The target is the bacterial tRNA threonylcarbamoyladenosine biosynthesis protein TsaE: MEIKIQSLEQIHEAAREFISAMGDNTVFALYGKMGAGKTTFVKALCEELGVSDVITSPTFAIVNEYRSDEGGELIYHFDFYRIKKLSEVYDMGYEDYFYSGALCFIEWPELVEELLPGDAVKVTIEELEDGTRKIVIND

The starting binder is a nanobody: EVQLVESGGGLVQAGGSLRLSCAASGSINNILATGWYRQAPGKQRVVVASIFARGYLVYSNSVKGRFTISRDNAKNTVYLQMNSLKPEDTAVYYCWLFFLIRGFYWGQGTQVTVSS

Numbering runs sequentially along each chain, without an antibody scheme. The nanobody's CDR2 and framework meet the target helix carrying Arg16, Glu17 and Ser20. CDR1 touches target Leu49, and CDR3 spreads across target Ile19, Met22, Gly23, Leu49, Glu73 and Ile75.

Every structure and binding effect here is computed rather than measured. Each step edits the parent sequence, meaning the best design so far.

## Step 1: L32F/L100M/I101M

Binder Leu32 rests on target Leu49, Leu100 on Leu49, Glu73 and Ile75, and Ile101 on Glu73. Built from the parent sequence, the variant is predicted to be the weaker binder. Phe32 adds target Glu70 and Met101 adds Gly71, but Met100 loses Ile75. Flexible methionines may fit less snugly than branched side chains.

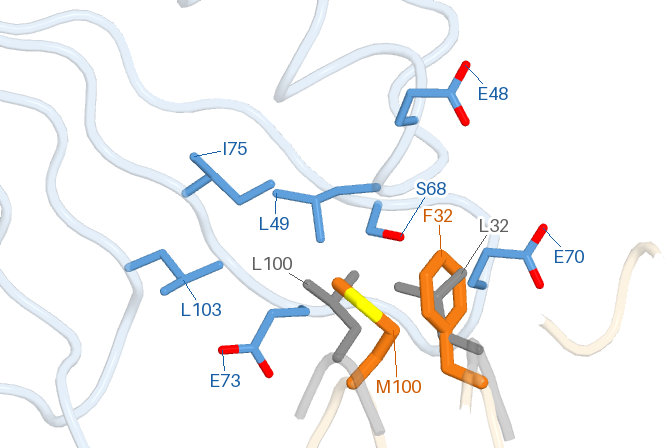
L100M and L32F near target Leu49, Glu70, Glu73 and Ile75, with old side chains gray, new ones orange and target residues blue. Throughout, dashed lines are the polar contacts of just the one model drawn; a bond that most other predictions lack is treated as absent in the text.

## Step 2: R54L/L100A

Arg54 in CDR2 grazes target Glu48, while Leu100 lies against Leu49, Glu73 and Ile75. By the model's reckoning, this variant binds more weakly than the parent sequence. Leu54 finds no steady partner and Ala100 only skims the surface. Binder Trp96 also leaves target Ser20, so lost packing may outweigh a new hydrogen bond from binder Trp106 to Asp24.

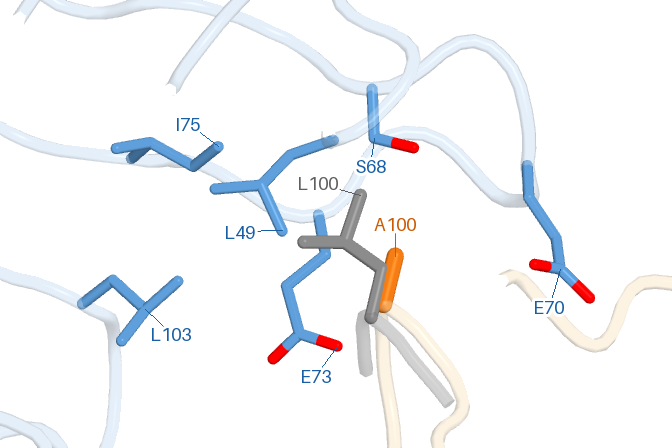
L100A beside target Leu49, Glu73 and Ile75.

## Step 3: F98R/I101V/G103T

In CDR3, Phe98 covers target Ile19, Met22 and Leu49, Ile101 touches Glu73, and Gly103 has no steady partner. Predicted binding is improved, and this variant becomes the parent sequence.

Arg98 hydrogen-bonds to the backbone of target Gly23, Val101 nestles against Glu73, Ile75 and Leu103, and Thr103 brushes Glu73. The backbones of binder residues 101 and 102 now both hydrogen-bond to Glu73. The loop seems to have reseated, trading some hydrophobic contact for polar anchoring, though no single edit can take the credit.

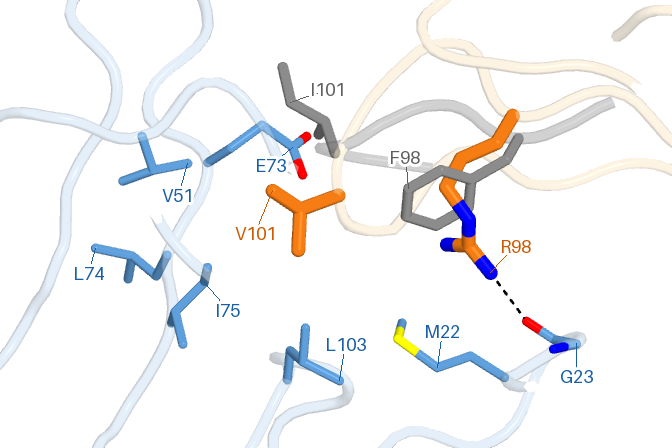
I101V and F98R near target Met22, Gly23, Glu73 and Ile75, with the earlier binder laid onto the variant's pose.

## Step 4: R54D/R102S

Binder Arg54 now lacks a steady contact. Arg102 lies on target Gly101 and Ala102, its backbone bonded to Glu73. The variant is modelled as the stronger binder, and both edits carry forward.

Asp54 forms a salt bridge with target Arg16, Ser102 keeps the backbone bond and meets target Leu103, and binder Tyr56 reaches Glu13. Removing a positive charge near Arg16 plausibly helps, although the serine could matter too.

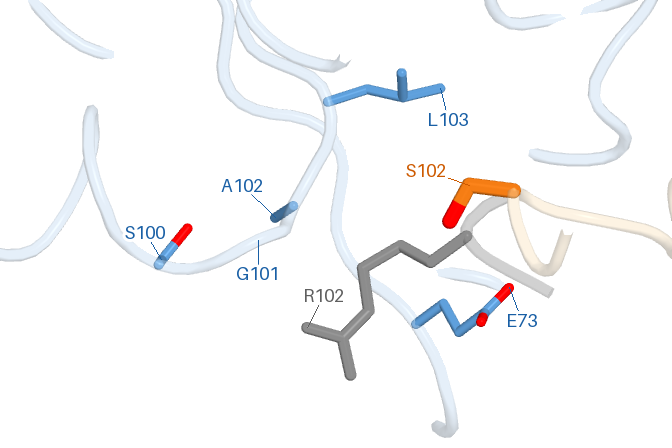
R102S among target Glu73, Gly101, Ala102 and Leu103.

## Step 5: F52I/Y56G

Two CDR2 aromatics lie on the target helix, Phe52 against Arg16 and Ile19, and Tyr56 against Glu13 and Arg16. The model rates this variant far weaker than the parent sequence. Ile52 retains only Arg16, which Gly56 hardly reaches. The rings probably supply broad cover for the long arginine side chain that smaller residues cannot.

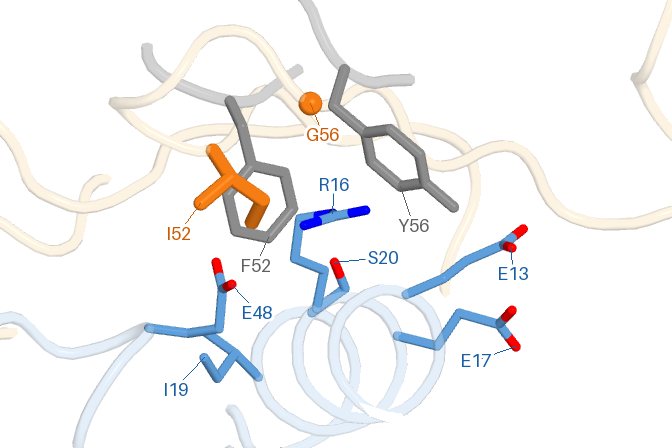
F52I and Y56G facing target Glu13, Arg16 and Ile19.

## Step 6: S50E/R98Y

Binder Ser50 hydrogen-bonds to target Ser20, and Arg98 to the Gly23 backbone. Computed binding is severely impaired. The variant has no reliable placement on the target, so its contacts cannot be read. One possibility is that glutamate is too large, and too costly to bury, beside Ser20.

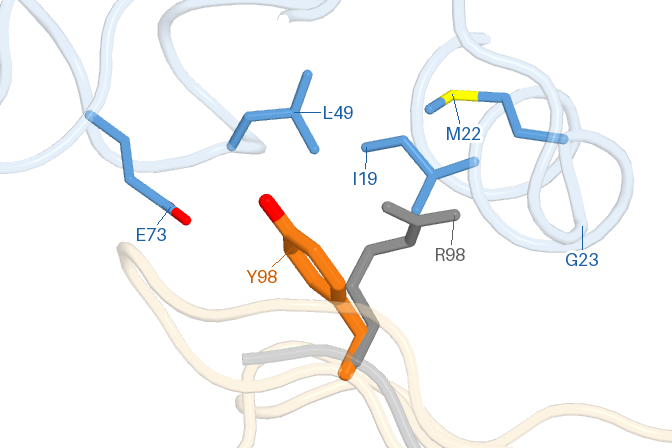
R98Y near target Ile19, Met22 and Gly23, with the variant laid onto the parent's pose.

## Step 7: F52N/V58L

Phe52 sits on target Arg16 and Ile19, and Val58 on Glu17. This variant is expected to be much the weaker binder. Again the model cannot settle on a complex. Asparagine gives up the ring's nonpolar surface and leucine may crowd the helix, but their effects cannot be separated.

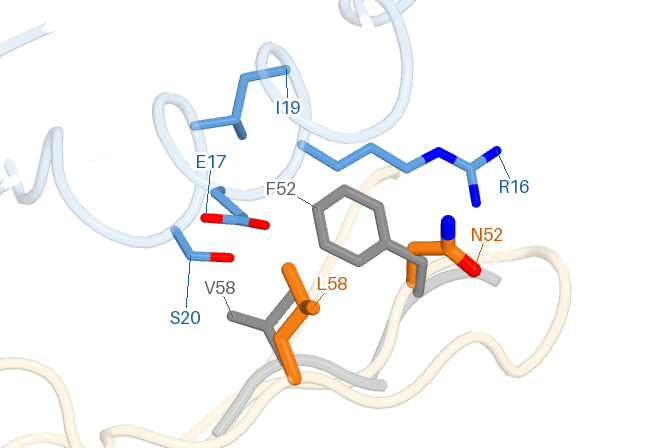
V58L and F52N by target Arg16, Glu17 and Ile19, with the variant laid onto the parent's pose.

## Step 8: D54L/V58M/F104Y

Binder Asp54 pairs with target Arg16, Val58 touches Glu17, and Phe104 lies over Gly23 and Asp24. By the model's estimate, the variant falls far below the parent sequence. Met58 and Tyr104 keep those partners, but the salt bridge goes, and framework Tyr37 loses its hydrogen bonds to the target backbone at Ser20 and Gly23. The bulkier residues may shift how the nanobody sits.

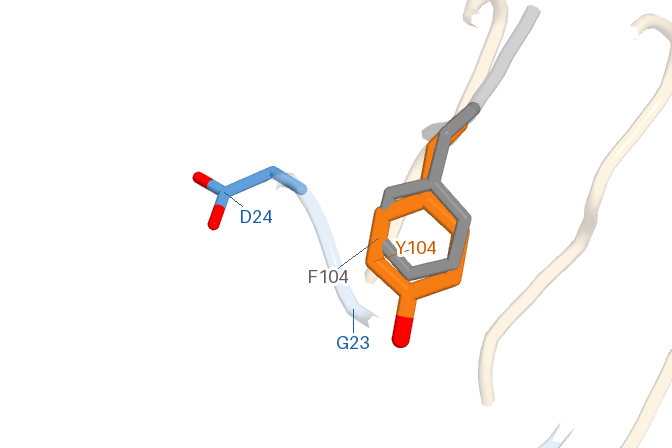
F104Y over target Gly23 and Asp24.

## Step 9: S50Q/V58H

Ser50 and Val58 face the target helix at Ser20 and Glu17, respectively. Predicted binding is greatly impaired, and no trustworthy complex emerges. Both replacements are larger, which suggests little spare room on this face.

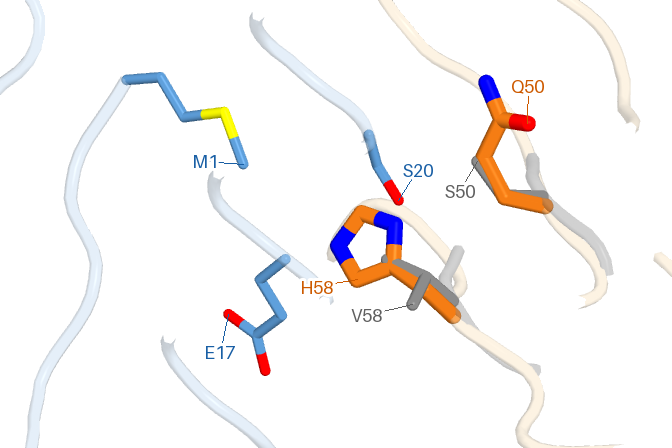
V58H and S50Q near target Met1, Glu17 and Ser20.

## Step 10: V58R/F104S

Val58 rests on target Glu17, and Phe104 on Gly23 and Asp24. Against the parent sequence, the variant is computed to be far weaker. Arg58 does form a salt bridge with Glu17, but Ser104 scarcely reaches its partners and binder Tyr56 leaves Glu13. A new charge pair apparently cannot offset the lost ring, the added bulk at 58, or both.

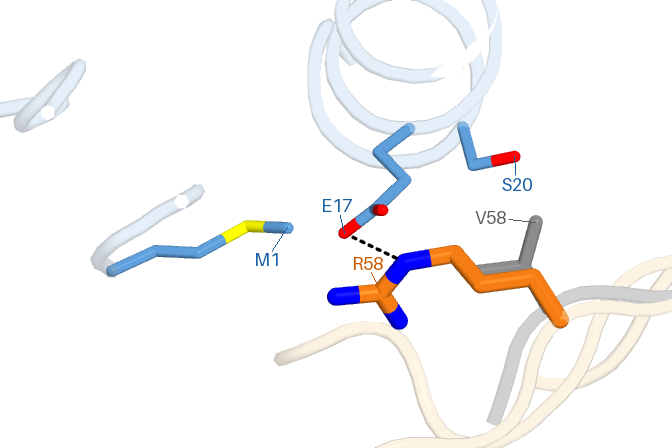
V58R beside target Met1, Glu17 and Ser20.

## Step 11: F52Q/D54E

Binder Phe52 and Asp54 both engage target Arg16, and the ring also touches Ile19. The model judges the variant a weaker binder than the parent sequence. Gln52 hydrogen-bonds to Ser20 and the Arg16 backbone but loses Ile19, while Glu54 makes no steady contact despite keeping the charge. Polar bonds seem an incomplete substitute for aromatic packing here.

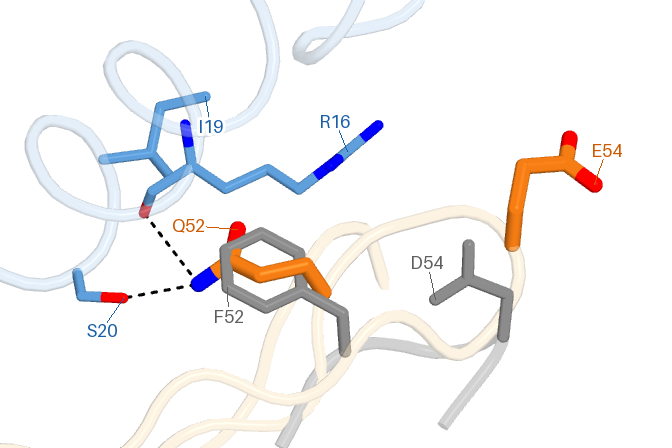
F52Q and D54E near target Arg16, Ile19 and Ser20.

## Step 12: D54L/L100P

Asp54 makes its salt bridge to target Arg16, and Leu100 leans on Leu49. Modelled binding is preserved, and the parent sequence stays. Leu54 has no steady partner, and Pro100 only grazes Leu49 and Glu73. Unless proline compensates by stiffening the loop, the salt bridge is dispensable. That points toward the other two edits as the trouble in step 8.

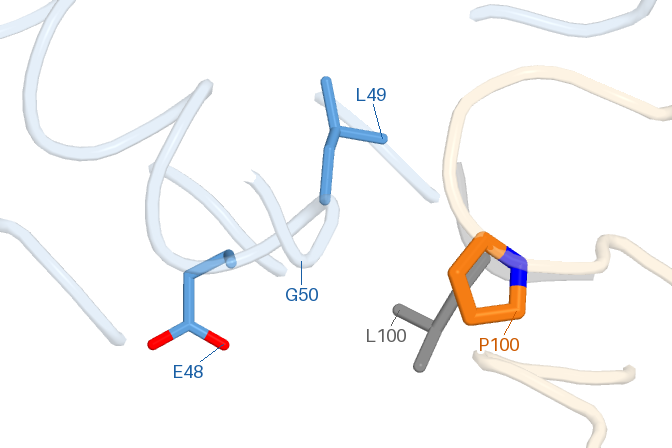
L100P next to target Glu48, Leu49 and Gly50.

## Step 13: Y56R/F104H

Binder Tyr56 covers target Glu13 and Arg16, while Phe104 covers Gly23 and Asp24. The variant is predicted to be the weaker binder. Arg56 still lies against Arg16, bringing two positive charges together, and His104 exchanges packing for a hydrogen bond to Asp24. Repulsion is a likely contributor.

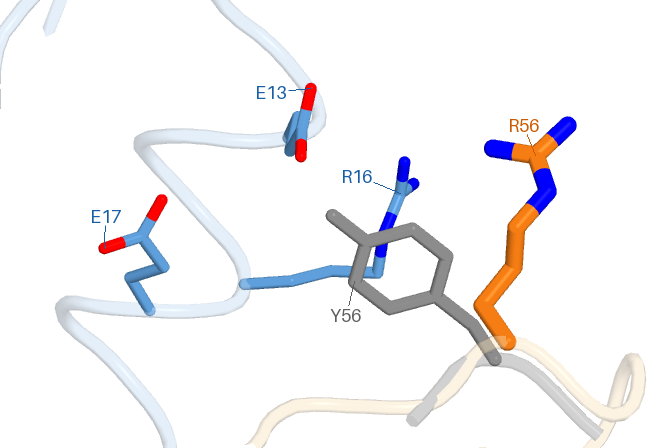
Y56R facing target Glu13, Arg16 and Glu17.

## Step 14: L32R/F104R

Leu32 in CDR1 touches target Leu49, and Phe104 lies on Gly23 and Asp24. By the model's reckoning, the variant binds less well than the parent sequence. Arg32 keeps Leu49 and hydrogen-bonds to its backbone. Arg104, however, finds no steady contact, even with acidic Asp24, and binder Arg98 lets go of Gly23. Losing the ring is a plausible cause.

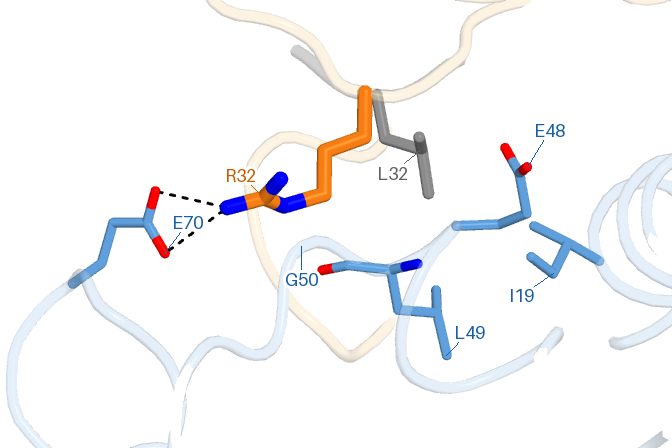
L32R near target Glu48, Leu49 and Gly50.

## Step 15: L100P/S102G/F104W

Binder Leu100 contacts target Leu49, Ser102 holds Glu73 and Leu103, and Phe104 spans Gly23 and Asp24. Predicted binding is essentially unchanged, so the parent sequence remains. Pro100 and Gly102 make only glancing contacts, and Arg98 loses its bond to Gly23. Trp104 both packs against and hydrogen-bonds to Asp24, which may balance those losses.

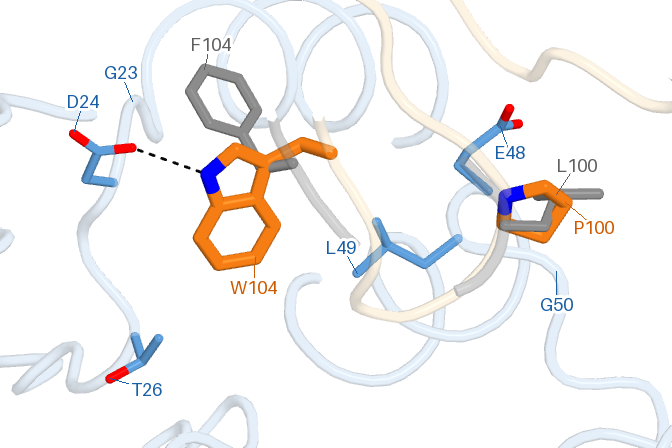
F104W and L100P near target Gly23, Asp24 and Leu49.

## What the target wants

The best design comes from step 4. It carries R54D/F98R/I101V/R102S/G103T and is predicted to bind far better than the start, with a confidently modelled interface: EVQLVESGGGLVQAGGSLRLSCAASGSINNILATGWYRQAPGKQRVVVASIFADGYLVYSNSVKGRFTISRDNAKNTVYLQMNSLKPEDTAVYYCWLRFLVSTFYWGQGTQVTVSS

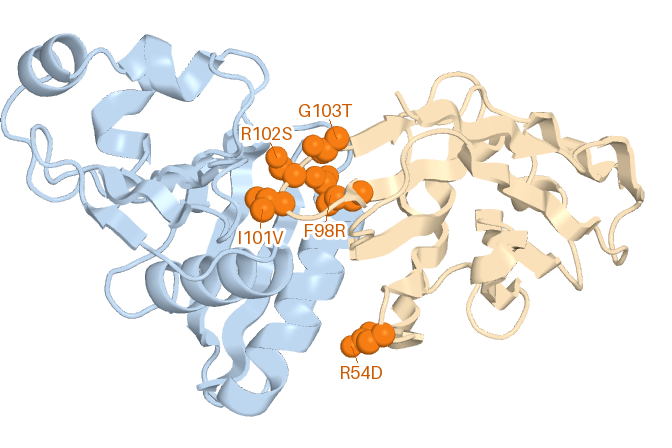
The final complex, with the target pale blue, the binder pale orange and side chains that differ from the start as orange spheres.

Because edits came in groups, each positional preference is an inference. Along the target helix from Glu13 to Ser20, the predictions favor aromatic binder residues at 52 and 56 and compact ones at 50 and 58. Binder Tyr37 and Trp96, never edited, hold the region around target Ser20. Aspartate suits position 54, though its salt bridge appears optional.

In CDR3, the predictions favor Arg98, Val101, Ser102 and Thr103 as a set, with the loop backbone bonded to target Glu73. Position 104 seems to want a large, mostly nonpolar ring by target Asp24, either phenylalanine or tryptophan. Leucine at 32 and 100 covers target Leu49, and proline is tolerated at 100.

The predictions argue against enlarging 50 or 58, removing the CDR2 rings, placing positive charge beside target Arg16, and giving up packing merely to add a hydrogen bond or salt bridge.